# Reshaping a minibinder against a CdiI immunity protein

The target is a CdiI immunity protein domain-containing protein from Candidatus Magasanikbacteria.

Target sequence: MFEISQDTQAEIEDIAAYLSQVYGFDFPLDVLEDCYSQVRDVPAVRSIAERVRARIEIDPDDIFDDERMGRHLSRLQRAFQFYVDEHLS

The starting site is a largely helical, hydrophobic surface edged with aspartates. A 91-residue minibinder covers it, chiefly with its first helix.

Starting binder: PNYLKGFKGKRGRIIIRILVRILYRKIKKMSKEERKKWLKKFKKYVEKLIKENPEAREELEKIKKKIEKAMEDLSPAAIAEILLELFQALA

Predicted starting complex, target first:
């Protein structure tokens, strides 16, 4: 079980606030914490979150279109995994 | 035709939560009339999923009832919770 120090937790919360304020995108806090547990680097968490957010445009009507949603999820999955794997290598 | 197949596990849960947050932001910008129209499409889609996924019928019927309730207050937060439940059920 990996625990995040109080100082690191505050930095991750600052990243969440920054993403919401600047990009209008509310990344769930526990997702950012999980990303940190994998990369152990606060600047990397911010970069990964920004790059994942930048690659996604999904219309709510798209969820009713299986092919379109398959493409969206593939893009999202590749973007997230690519940046996480790059930092872990 | 389940686009969430293979999204069980830790990484899949992360992707699903990101997806729900993206949709939440878009739904939040809709008017109440637009949300109601979208929820009608959503209910119809879940009815199709029930026919296609008999093993998940009980879970999907609960989701359909929540959609019907959300059509009364049109709350974006309630809609986002329903989306999360649906995607987790499909995964």

Every structure and outcome here is a computed estimate, not a measurement. Each candidate is compared with the baseline, the best design so far. Mutations are always in the binder, and the residues they contact are the target's.

## Arg11Trp and Ile15Phe

Problem: Do tryptophan in place of Arg11 and phenylalanine in place of Ile15 strengthen the hold on the target?

Solution: No, predicted binding stays roughly level, and neither is kept. Trp11 retains Phe80 and gains Gln77 but loses arginine's hydrogen bond to Gln81. Phe15 keeps Leu76, leaves Phe80 and reaches Ile58, Met69, His72 and Leu73. Gains and losses may cancel.

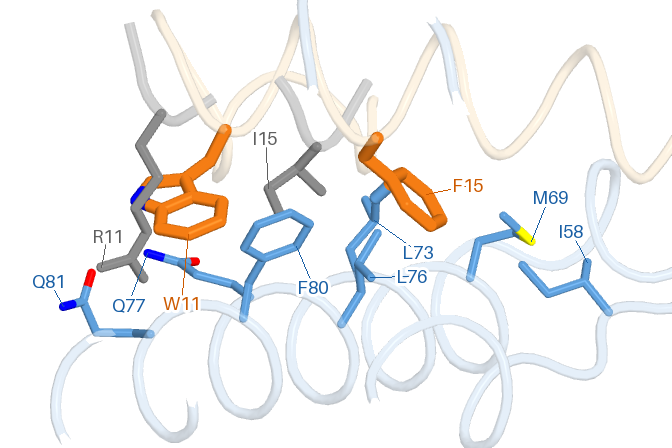
Arg11Trp and Ile15Phe near Met69, Leu76 and Phe80, with old side chains gray, new ones orange and target residues blue. Throughout, dashed lines are the polar contacts of just the one model drawn; the text goes by what most predictions agree on, which may be fewer bonds.

## Tyr3Phe and Arg11Gln

Problem: Do phenylalanine in place of Tyr3 and glutamine in place of Arg11 help or harm?

Solution: They harm predicted binding, and no reliable pose emerges. Phenylalanine lacks the hydroxyl that bonds to Ile63's backbone, while glutamine offers Phe80 a shorter side chain. Either could matter.

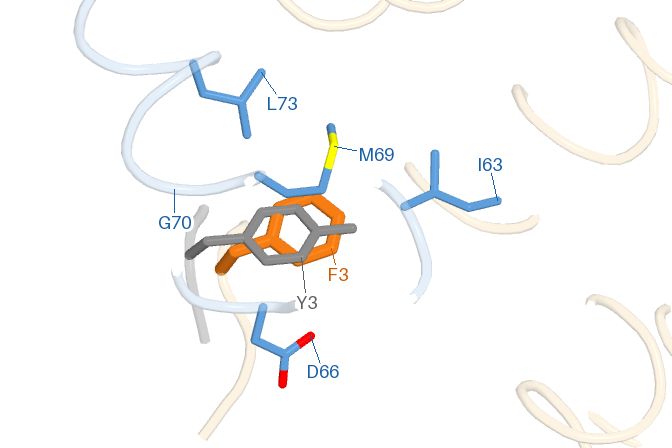
Tyr3Phe beside the target's Ile63, Asp66 and Met69.

## Arg21His and Trp38Ile

Problem: Good or bad for binding: histidine in place of Arg21 and isoleucine in place of Trp38?

Solution: Very bad, by prediction, with no dependable pose. Arg21 forms a salt bridge with Asp26, and Trp38 bonds to Pro60's backbone while covering Ile63 and Phe64. The replacements probably reproduce neither role.

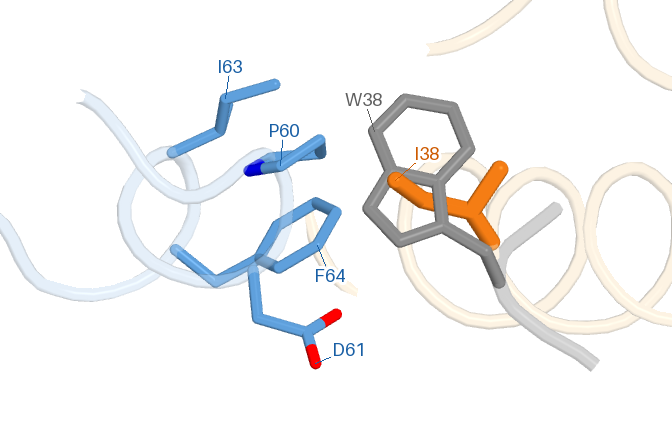
Trp38Ile beside the target's Pro60, Ile63 and Phe64.

## Ile18Glu and Leu19Gln

Problem: If the baseline acquires glutamate in place of Ile18 and glutamine in place of Leu19, which way does binding move?

Solution: Sharply downward, most likely, and the pose becomes uncertain. Ile18 nestles among Phe27, Val31, Val52 and Leu76, and the binder's Leu19 meets Met69. Burying charged or polar groups there is presumably costly.

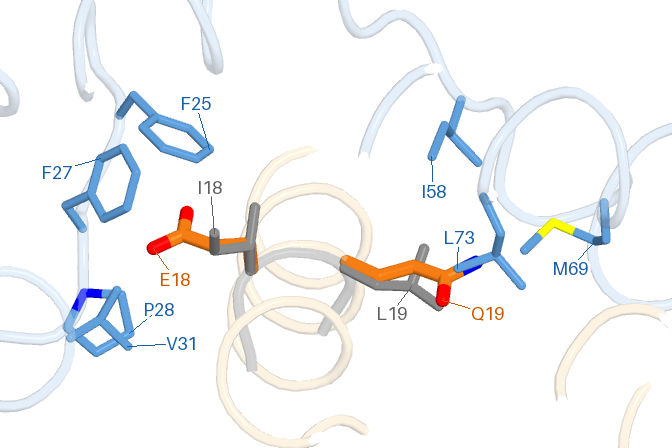
Ile18Glu and Leu19Gln, overlaid on the earlier pose, near Phe27, Val31 and Met69.

## Leu19Trp and Arg21Gln

Problem: Do tryptophan in place of Leu19 and glutamine in place of Arg21 bring stronger binding?

Solution: No, predicted binding weakens greatly, leaving no trustworthy pose. Tryptophan may crowd Met69, and neutral glutamine cannot keep the salt bridge to Asp26.

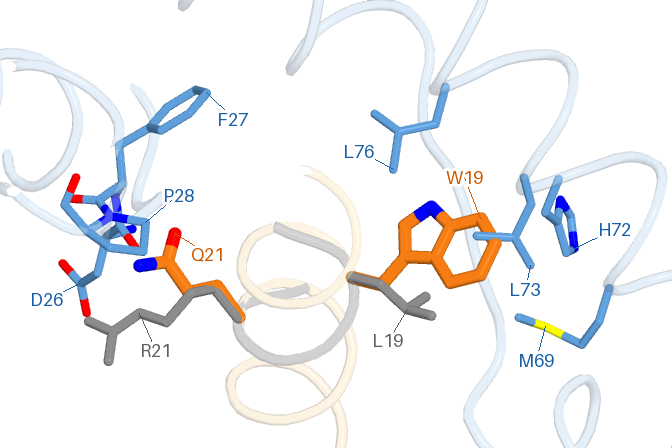
Leu19Trp and Arg21Gln, overlaid on the earlier pose, near Asp26 and Met69.

## Leu23Asn and Lys41Glu

Problem: Do asparagine in place of Leu23 and glutamate in place of Lys41 tighten the grip?

Solution: No, the modelled grip is far weaker and the pose unresolved. Leu23 rests on Pro60 and Ile63, which asparagine may cover poorly. Lys41 pairs with Asp61, which would tend to repel glutamate.

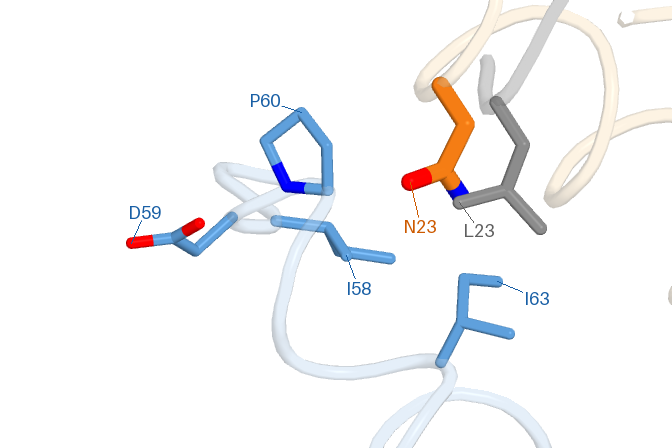
Leu23Asn beside the target's Pro60 and Ile63.

## Ile15Phe and Phe42Met

Problem: Do phenylalanine in place of Ile15 and methionine in place of Phe42 help or hurt?

Solution: They hurt predicted binding, and no convincing pose forms. Ile15 lies against Leu76 and Phe80, and Phe42 against Ile63 and Phe64. Phe15 is tolerated alongside Trp11, so suspicion falls on the lost ring at 42, though this is not isolated.

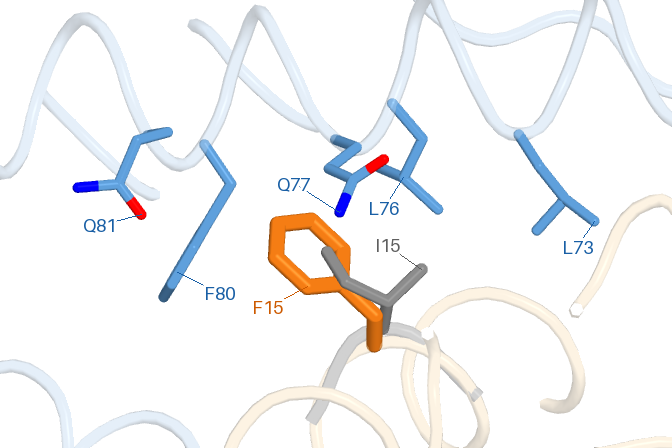
Ile15Phe, overlaid on the earlier pose, near Leu76 and Phe80.

## Arg11Gln and Leu23Arg

Problem: Are glutamine in place of Arg11 and arginine in place of Leu23 good or bad?

Solution: Very bad in the model, which finds no firm pose. Glutamine again alters the contact with Phe80 and Gln81, while arginine may force a bulky charge against Pro60 and Ile63.

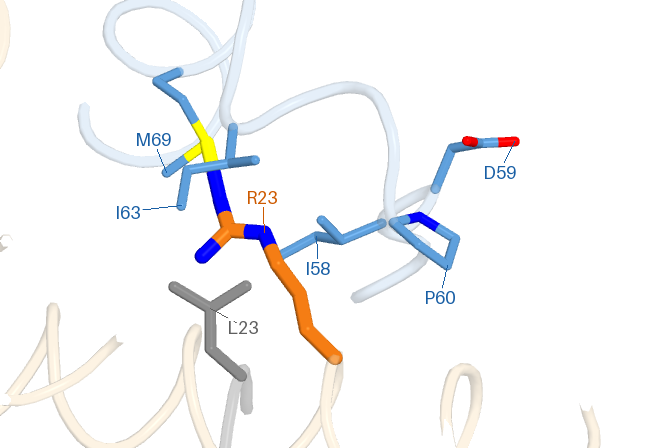
Leu23Arg near the target's Ile58, Pro60 and Ile63.

## Arg21Thr and Ile27Lys

Problem: Suppose the baseline takes threonine in place of Arg21 and lysine in place of Ile27. Where does binding go?

Solution: Downward, most likely. Thr21 touches Phe25 but gives up Pro28 and the Asp26 salt bridge, a plausible cause. Lys27 still meets Pro60, although the binder's Leu23 and Met30 no longer do.

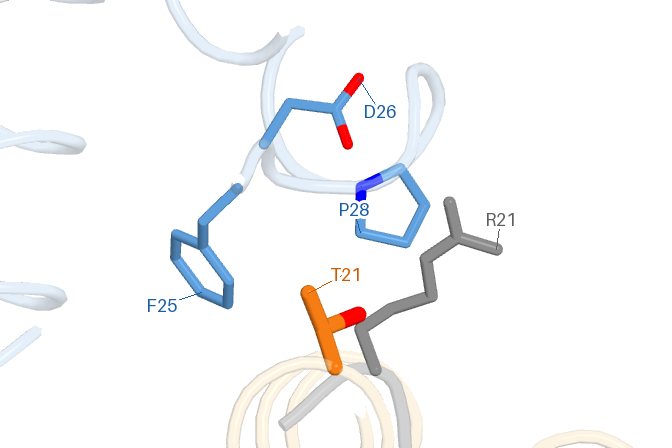
Arg21Thr beside the target's Phe25, Asp26 and Pro28.

## Ile18Asn and Trp38Glu

Problem: Do asparagine in place of Ile18 and glutamate in place of Trp38 yield stronger binding?

Solution: No, computed binding falls steeply, without a credible pose. Both put polar groups on hydrophobic patches, around Val31 and Phe64 respectively, and Glu38 may also repel Asp61.

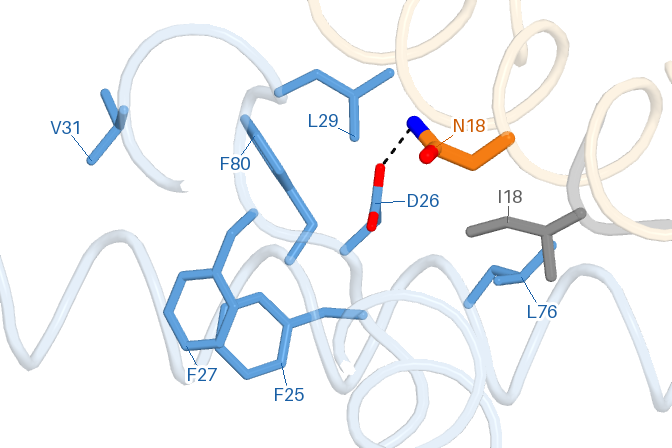
Ile18Asn near the target's Phe27, Val31 and Leu76.

## Arg11Thr and Arg17Trp

Problem: Do threonine in place of Arg11 and tryptophan in place of Arg17 strengthen the hold?

Solution: Yes, predicted binding strengthens, and this candidate becomes the baseline. Thr11 keeps Phe80 but drops Gln81. Arg17 lies on Pro28 and Val31, paired with Asp30; Trp17 instead settles among the target's Leu19, Phe27, Val31, Leu32 and Ala49. Burying a large ring there probably outweighs the lost salt bridge. The pose shifts too, and the binder's Arg13 pairs with Asp34.

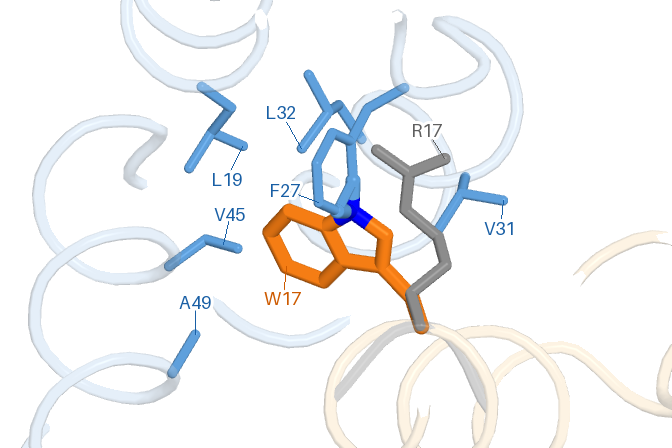
Arg17Trp among the target's Leu19, Phe27, Leu32 and Ala49, with the old binder overlaid on the new pose.

## Arg21Asp and Lys41Gln

Problem: Do aspartate in place of Arg21 and glutamine in place of Lys41 help or harm?

Solution: They help predicted binding, and both are carried forward. In the shifted pose, Arg21 pairs with Glu50 but sits close to the positive Arg53. Asp21 turns that repulsion into a salt bridge, the likely benefit, and keeps a hydrogen bond to the target's Tyr23. Gln41 stays on Phe64 while giving up the Asp61 salt bridge.

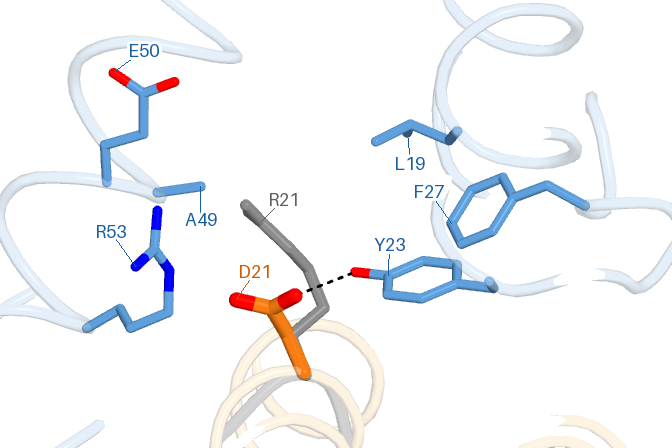
Arg21Asp near the target's Tyr23, Glu50 and Arg53.

## Trp17Arg and Trp38Phe

Problem: Good or bad: arginine in place of Trp17 and phenylalanine in place of Trp38?

Solution: Very bad for predicted binding. Arg17 returns to Pro28 and Asp30, vacating the pocket by Phe27 and Ala49. Phe38 still covers Pro60, Ile63 and Phe64 but lacks the ring nitrogen that bonds to Pro60's backbone. Both losses may contribute.

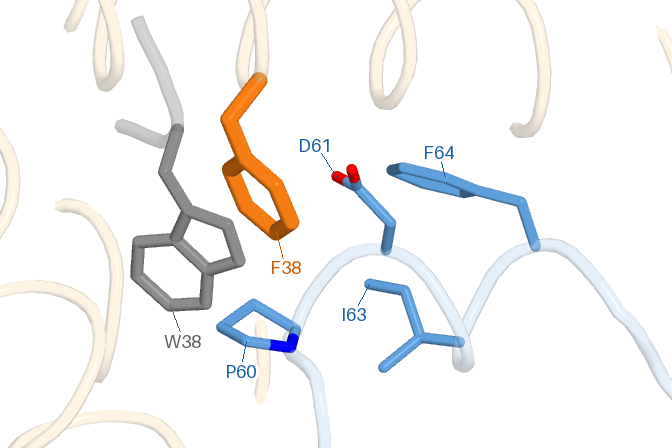
Trp38Phe beside the target's Pro60, Ile63 and Phe64.

## Tyr3Phe and Ile18Thr

Problem: If the baseline gains phenylalanine in place of Tyr3 and threonine in place of Ile18, which way does binding move?

Solution: Far downward, most likely. Phe3 keeps Asp66, Met69 and Leu73 but loses the bond to Ile63. Ile18 now sits against Ala49 and Val52, whereas smaller Thr18 only grazes Val52 and Leu76, probably leaving a gap. Thr11 also loses Phe80 and a hydrogen bond to the target's Gln38.

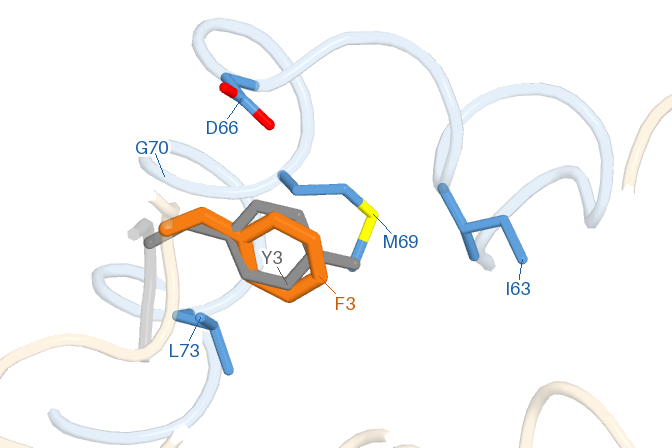
Tyr3Phe near the target's Ile63, Asp66 and Leu73.

## Ile14Arg and Ile15His

Problem: Do arginine in place of Ile14 and histidine in place of Ile15 bring stronger binding?

Solution: No, expected binding drops greatly, and the pose is unreliable. The isoleucines flank Phe80, with Ile14 also on Asp34 and Cys35, and Ile15 on Leu76 and Gln77. Polar replacements presumably spoil this packing.

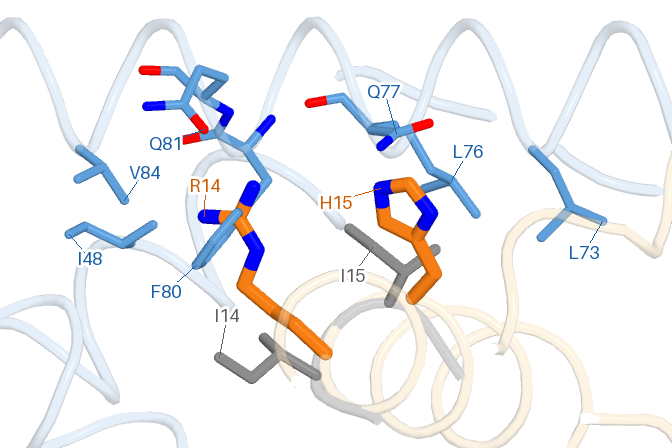
Ile14Arg and Ile15His, overlaid on the earlier pose, near Leu76, Gln77 and Phe80.

## Ile18Leu and Leu23Gln

Problem: Do leucine in place of Ile18 and glutamine in place of Leu23 strengthen the hold?

Solution: Yes, modelled binding improves, and both are kept. Leu18 retains Ala49 and Val52 and adds Ile48 and Phe80, suggesting a better-fitting shape. Gln23 leaves Pro60, stays on Ile63 and hydrogen-bonds to Ile58's backbone. Its length may suit that bond better than asparagine's or arginine's, though those come with other mutations and the earlier pose.

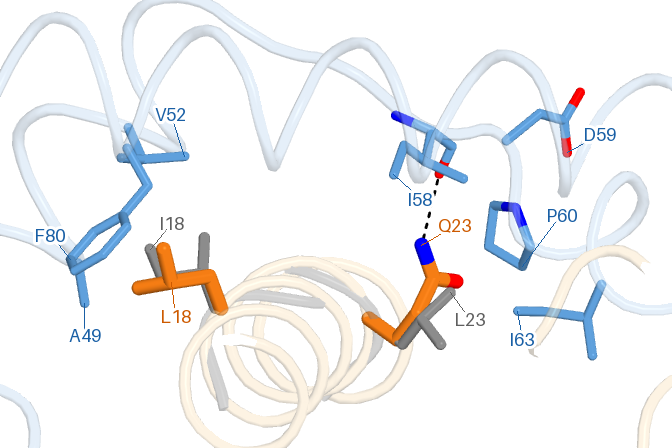
Ile18Leu and Leu23Gln near Ala49, Val52, Ile58, Ile63 and Phe80.

## What this target wants

The best design carries Thr11, Trp17, Leu18, Asp21, Gln23 and Gln41. Its predicted binding far exceeds the start's, with a confidently modelled interface.

Final binder: PNYLKGFKGKTGRIIIWLLVDIQYRKIKKMSKEERKKWLKQFKKYVEKLIKENPEAREELEKIKKKIEKAMEDLSPAAIAEILLELFQALA

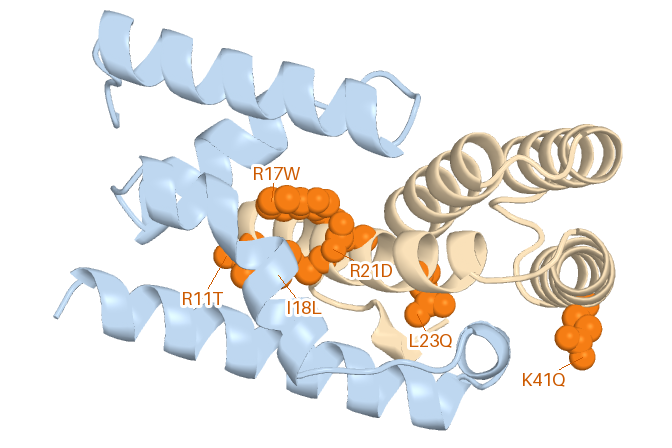
The final complex, target pale blue and binder pale orange, with changed side chains as orange spheres.

Since mutations come in pairs, individual roles remain inferences. The predictions favor a hydrophobic face on the binder's first helix: isoleucines at 14 and 15 around Phe80, tryptophan at 17 by Phe27, and leucines at 18 and 19 against Val52 and Met69 respectively. Around it they favor threonine at 11, aspartate at 21 facing Arg53, and glutamine at 23 reaching Ile58's backbone. Trp38 and Phe42 supply aromatic cover for Phe64, neutral glutamine serves at 41, and tyrosine is the safer choice at 3.

They disfavor polar or charged residues at 14, 15, 18 and 19, replacing either Trp17 or Trp38, and acids facing Asp61. Charges should match the current pose, since position 21 faces an aspartate at the start and an arginine at the end.